Q: What are the target and the starting binder?

A: The target is a DUF5858 domain-containing protein from an unclassified Marseillevirus, possibly just one domain of it: MFRVTQNIHFHLPDSDITIPFVFTKKEEVQEFCKFCDALFEDSEYVFEWEEESSGNVFSLNADVDTLVITVHNKTGLSVEWRLDVSRSVKRSFKGAKNNISKFLE

The binder is a nanobody, numbered sequentially along its chain rather than by an antibody scheme: QVQLQESGGGLVQAGGSLRLSCAASGGNVFFLYMAWFRQAPGKAREFAAGIYYAGGRADYEDSVKGRFTISRDNAKNTMYLQMNSLKPEDTAVYYCAASKLSVSSRRIKESDLDYWGKGTQVTVSS

The predicted pose of the binder on its target:
Amino acid sequence: MFRVTQNIHFHLPDSDITIPFVFTKKEEVQEFCKFCDALFEDSEYVFEWEEESSGNVFSLNADVDTLVITVHNKTGLSVEWRLDVSRSVKRSFKGAKNNISKFLE
Amino acid sequence: QVQLQESGGGLVQAGGSLRLSCAASGGNVFFLYMAWFRQAPGKAREFAAGIYYAGGRADYEDSVKGRFTISRDNAKNTMYLQMNSLKPEDTAVYYCAASKLSVSSRRIKESDLDYWGKGTQVTVSS
Repeated sequence: MFRVTQNIHFHLPDSDITIPFVFTKKEEVQEFCKFCDALFEDSEYVFEWEEESSGNVFSLNADVDTLVITVHNKTGLSVEWRLDVSRSVKRSFKGAKNNISKFLE
Repeated sequence: QVQLQESGGGLVQAGGSLRLSCAASGGNVFFLYMAWFRQAPGKAREFAAGIYYAGGRADYEDSVKGRFTISRDNAKNTMYLQMNSLKPEDTAVYYCAASKLSVSSRRIKESDLDYWGKGTQVTVSS
């Protein structure tokens, strides 16, 4: 059974958050890696996936300077974080990409 | 069996407005990406507008930007296309299309969508 979890910690001005990115398909890992590359290059990119056990939908929306992370649950509630794309944010995603890309072999 | 059903098509004068709807039904249906394609008489079917599940992000073909607005209601699994300032060139069959799989931010092609409605006719008279 393919299952990969990457916890990414963000230090934000108003709060710290940790988001568990759970992938159960290699295609999701491949798309996450493409998202990371776009983020490193300051390119626009959207990646969405449903976490099957919870039914939550995660959205990563990269603009040049801004990353918007959204989580929708199945009850209609959603949470959104707007982050500046800093060196710290990029380092967090670089670490995650390095760890997760090993599962594509 | 998953079904996509378009509604809201019809005849309208140039400068008018129409609102298209696409409802998904049958089974436990869930789509990450939904889109409208259109096929004008004698032409290939082409992308018009698309919408991601979250964040309100939408993609538009250049010829409809500023006049068309795509939206979705995830609780109802329904997508809408508000078409304003309609022109005779907008006359086409409009198709609802959807994908359950993640779609990256790229030029959207017919092959990216696995589910299709039967289409609804929009006719814009001069």

All structures and effects on binding here come from a model's predictions, not from measurement.

Q: Where does the nanobody sit?

A: Mainly on the target's strands, along Y45 to E50 and around V57, N61 and H72, with loop residue E44 and helical E28 and E31 nearby. The binder's CDR1 lies by target E48 to E50, its CDR2 reaches from E44 across to H72, and its CDR3 follows Y45 to E48.

Q: What does Y53A in CDR2 do?

A: It ranks worse than the starting design. Binder Y53 packs against target V57 and H72 while its backbone hydrogen-bonds to E48. With alanine, the model cannot place the binder reliably. Alanine keeps the backbone donor, so the missing ring is the likely cost.

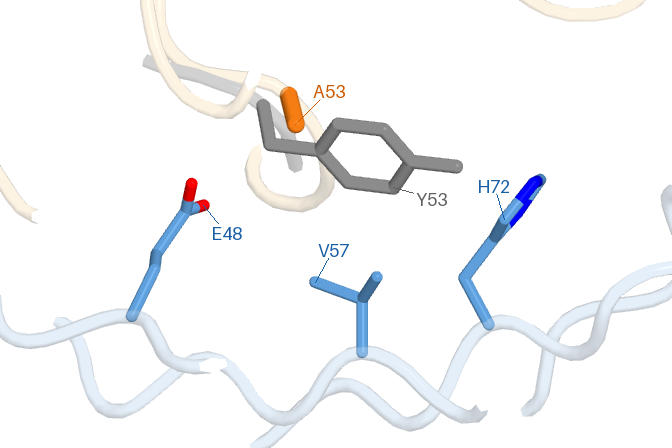
Y53A beside target E48, V57 and H72, with the old side chain gray, the new one orange and target residues blue. These views use one predicted model apiece and draw its polar contacts as dashes; a bond that most other predictions lack is treated as absent in the text.

Q: What about L32T, Y52P and L101M, one in each CDR?

A: This variant scores far below the start. Binder L32 rests on target E48 and W49, Y52 on V46 and E48, and L101 only grazes K25. No dependable pose emerges. Threonine shortens a hydrophobic contact and proline removes a ring, but their effects cannot be separated.

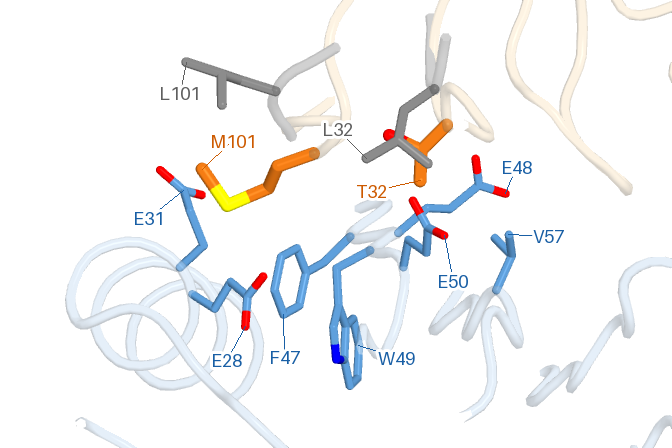
L32T and L101M near target E28, E31 and F47 to E50.

Q: And F30Y, L32F and Y52R?

A: By the model, that combination is far less likely to bind. Binder F30 normally lies against target E50 and V57, so all three mutations alter packing residues. Arginine might seem suited to target E48, but the complex is too uncertain to show a salt bridge or single out a cause.

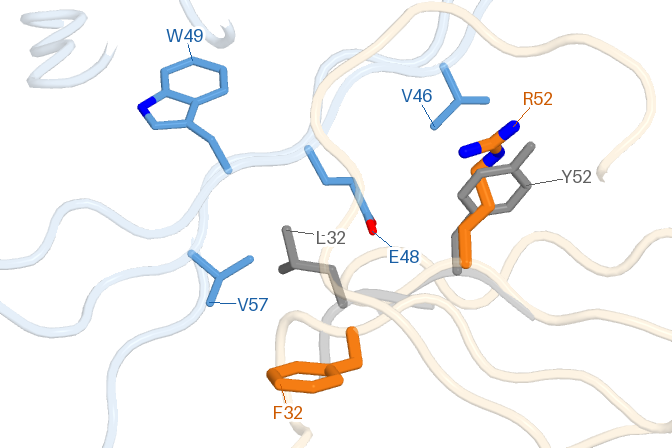
Y52R and L32F, laid onto the earlier design's pose, near target V46, E48, W49 and V57.

Q: How do L32M, Y52F and S105K fare?

A: They rank worse than the start. The first two are chemically conservative, while lysine replaces a small CDR3 serine that touches target Y45 and hydrogen-bonds to the V46 backbone. Crowding there is conceivable, though without a settled pose any of the three could be responsible.

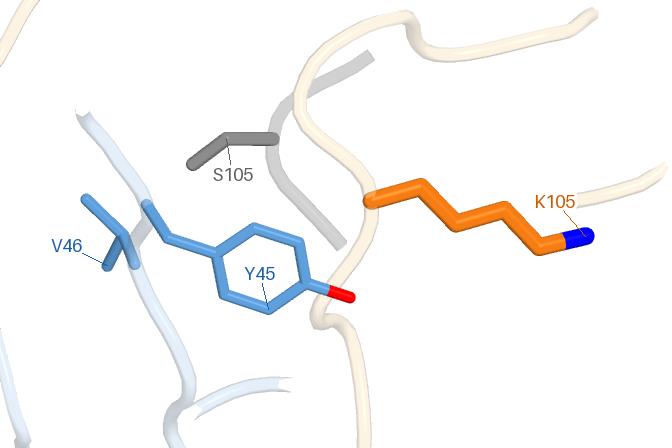
S105K beside target Y45 and V46.

Q: What happens with S102P, S104G and S105G in CDR3?

A: The variant is expected to be a stronger binder and becomes the working design. Binder S102 touched target F47 and hydrogen-bonded to the E48 backbone. Proline gives up that bond but packs on E28 and E31 as well as F47. The glycines only brush target Y45 and V46, where the serines made firmer contact. Binder F30 also gains target K74, and L101 settles against K25. A rigid proline with flexible glycines may let the loop fit better, but the gain belongs to the set.

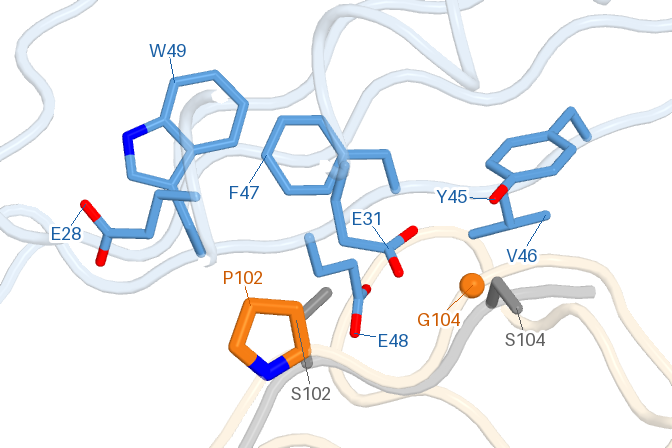
S102P and S104G near target E28, E31 and Y45 to W49.

Q: What do F30R, A54V and G105D do on that background?

A: They score below the working design, despite new contacts. Binder R30 forms a salt bridge with target E50 but loses K74. V54 keeps its backbone bond to target E48 and adds packing on E48, S59 and T70. Meanwhile, binder L32 slips off E48, and D105 brings a negative charge near target E31. Either could offset the gains.

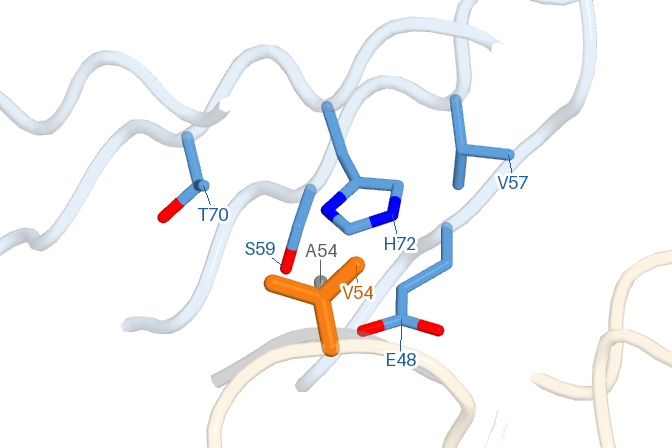
A54V among target E48, V57, S59, T70 and H72.

Q: How about A54Y, P102T and R106L?

A: The result ranks far worse. A bulky ring arrives where binder A54 bonds to target E48, the proline against the target's helix goes, and so does the charge of binder R106, which has no steady partner at this stage. The model finds no convincing arrangement, leaving the cause open.

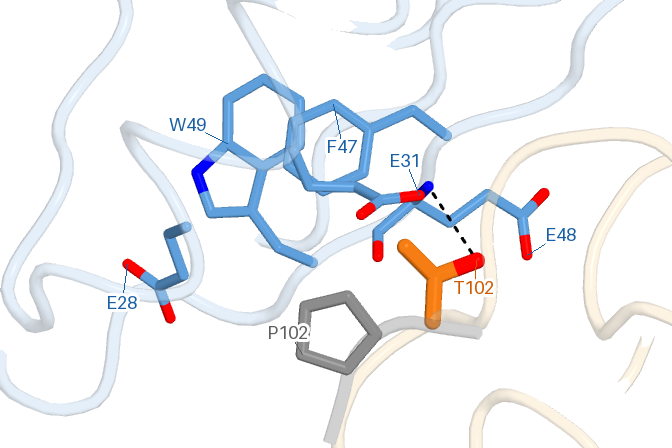
P102T near target E28, E31 and F47 to W49.

Q: And P102G alone?

A: It is expected to be a weaker binder. The proline's packing on target E28, E31 and F47 gives way to a faint touch on E48, and binder L32 loses its E48 contact. The ring probably supplies both contact surface and loop shape.

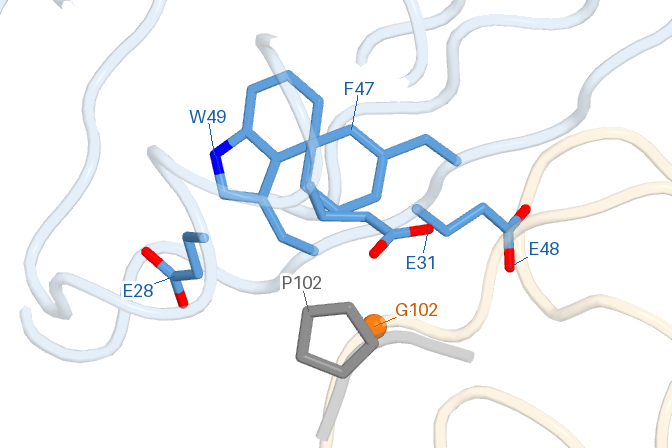
P102G near target E28, E31 and F47 to W49.

Q: What does G104Y do?

A: It scores below the working design. Binder G104 lies lightly against target E31, Y45 and V46, and with tyrosine the placement becomes uncertain. There may be too little room for a ring between helix and strand, or the loop may need glycine's flexibility.

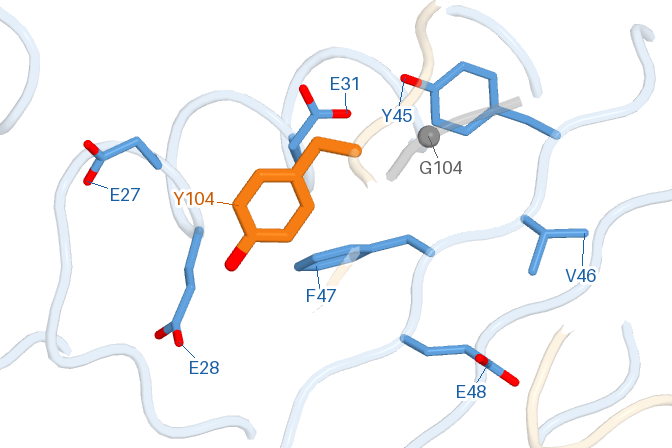
G104Y near target E27, E28, E31 and Y45 to E48.

Q: What about L32V by itself?

A: The model makes it far less likely to bind. In the working design, binder L32 reaches target E48, W49 and V57, whereas valine yields no trustworthy pose. Both are hydrophobic, so leucine's length and branching seem to matter.

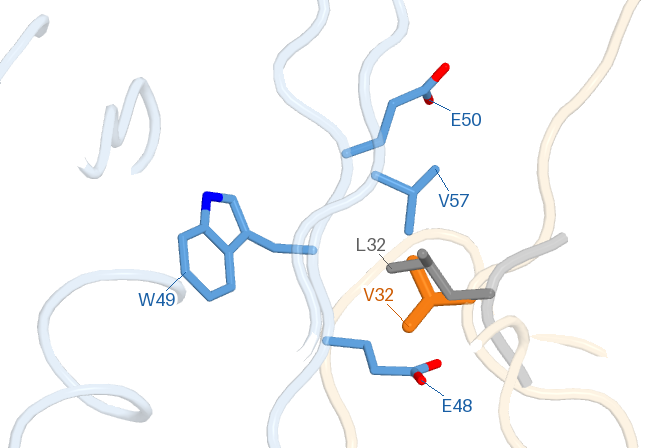
L32V beside target E48, W49, E50 and V57.

Q: And three histidines, L32H, Y53H and R106H?

A: That variant ranks far worse. Binder L32 and Y53 both pack on target V57, and smaller or more polar side chains plausibly suit that surface poorly. The binder has no well-defined position, however, and no one histidine can be blamed.

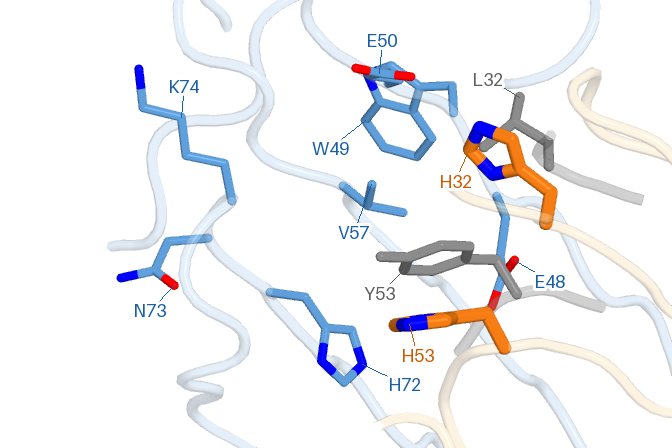
L32H and Y53H near target E48 to E50, V57 and H72 to K74.

Q: How does I108L in CDR3 fare?

A: It scores above the working design and is carried forward. Neither side chain makes steady contact with the target. Elsewhere, binder A54 gains packing on target V57 and binder G55 a backbone hydrogen bond to E48, while L101 loses target K25 and P102 loses F47. An indirect shift of the loops is possible, but local contacts do not explain the gain.

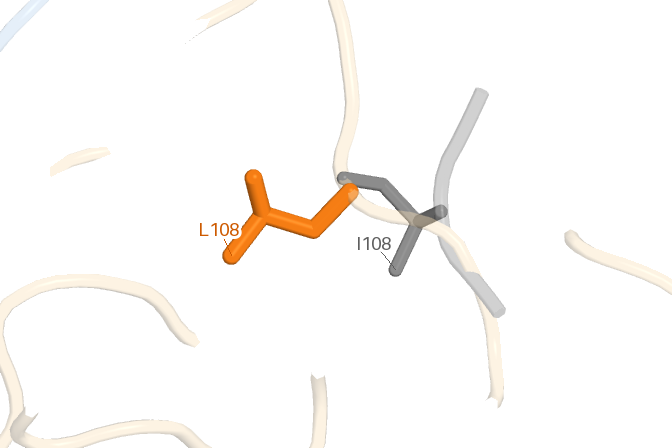
I108L, with no target residue close enough to be drawn.

Q: What happens with Y52V?

A: This is expected to be a much weaker binder. Tyrosine spans target V46 and E48, while valine reaches only E48. The contacts just gained by binder A54 and G55 also vanish, suggesting that the ring helps seat the rest of CDR2.

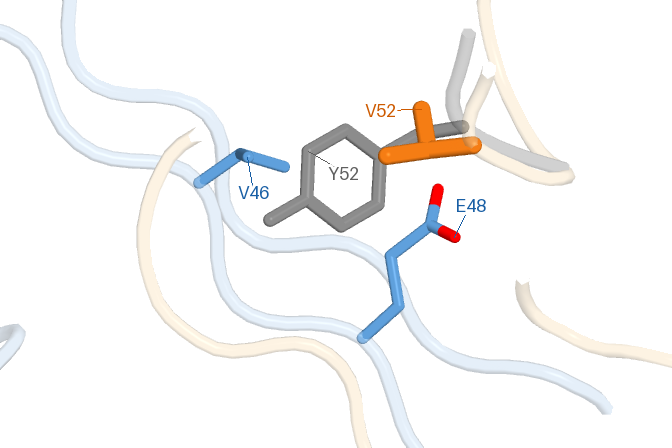
Y52V beside target V46 and E48.

Q: And Y53I?

A: It falls far below the working design in the ranking. Binder Y53 covers target V57 and H72, and isoleucine leaves the pose unresolved. Taken with the alanine result, this suggests a need for a broad aromatic side chain rather than just a hydrophobic one.

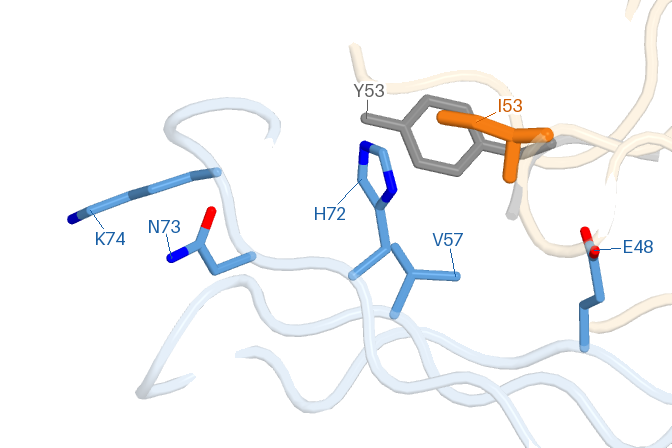
Y53I near target E48, V57 and H72 to K74.

Q: What does P102S, restoring the original residue, do?

A: It ranks far worse. Binder P102 now packs on target E28 and W49, which serine merely skims. Binder A54 also loses target V57, and G55 its bond to E48. As with glycine, the effect spreads to another loop, supporting a role for proline in holding this pose.

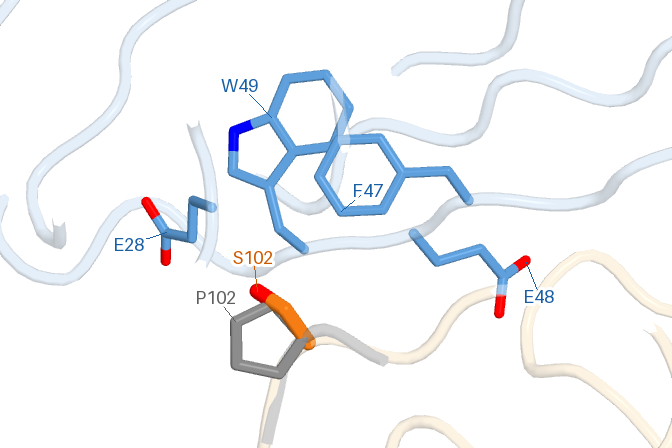
P102S near target E28, F47, E48 and W49.

Q: What about G55S in CDR2?

A: It is expected to be a much stronger binder and becomes the working design. Binder G55 offers target E48 only a backbone hydrogen bond. Serine keeps that and adds another through its hydroxyl. A small donor suits a carboxylate already held by the loop's backbone, which likely explains the gain.

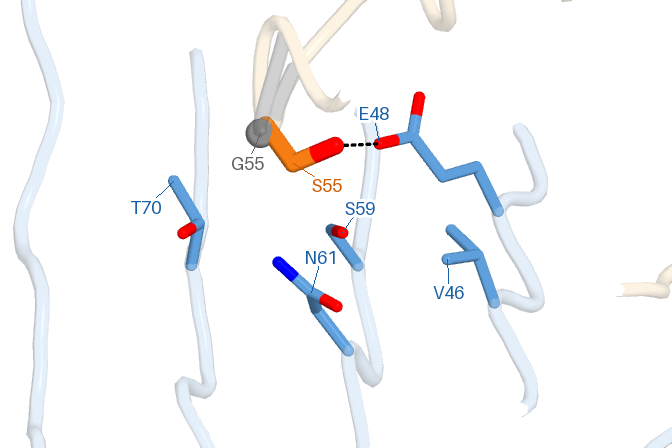
G55S near target V46, E48, S59, N61 and T70.

Q: And Y52T, R57K and A58T?

A: Together they score far below the working design. Binder T52 hydrogen-bonds to target E48 but loses tyrosine's packing. K57 still touches target V46, yet lacks arginine's salt bridge to E44 and hydrogen bond to N61. Position 58 has no steady partner either way. Binder V103 gains a backbone bond to target E48, while L32 loses E48 and G104 loses a bond to E31. The valine trial makes position 52 a suspect, though lysine may contribute.

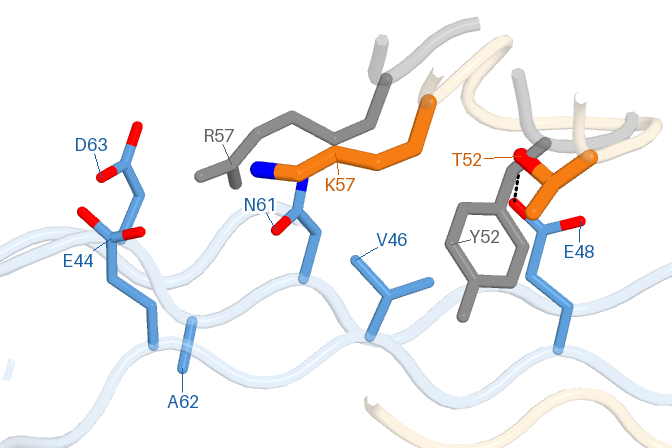
R57K and Y52T near target E44, V46, E48 and N61 to D63.

Q: Which design comes out best overall?

A: The one carrying G55S, S102P, S104G, S105G and I108L, which ranks far better than the start and has a confidently predicted interface: QVQLQESGGGLVQAGGSLRLSCAASGGNVFFLYMAWFRQAPGKAREFAAGIYYASGRADYEDSVKGRFTISRDNAKNTMYLQMNSLKPEDTAVYYCAASKLPVGGRRLKESDLDYWGKGTQVTVSS

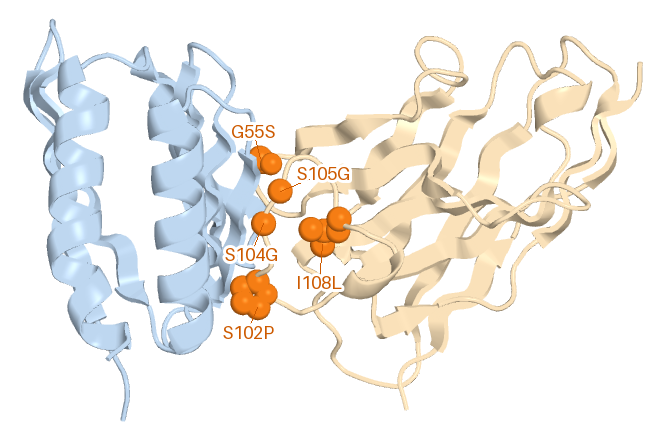
The final complex, with the target pale blue, the binder pale orange and side chains that differ from the start as orange spheres.

Q: What does this target want from a binder?

A: The predictions favor surrounding target E48 with hydrogen-bond donors: the backbones of binder Y53, A54 and S55, plus the serine hydroxyl. Around them, they favor leucine at binder 32 against target E48 and W49, tyrosine at 52 over V46, and tyrosine at 53 over V57 and H72. Binder F30 covers target E50, V57 and K74, while R57 and R106 pair with target E44, though none of these three is tested alone.

In CDR3, the model prefers proline at 102 against target E28, glycines at 104 and 105 whose backbones bond to target E31 and V46, and leucine at 108 for less clear reasons. It disfavors shrinking binder 32, 52 or 53, replacing the proline, or putting a bulky ring at 104. An added salt bridge or hydrogen bond does not by itself ensure a better prediction when other contacts are lost.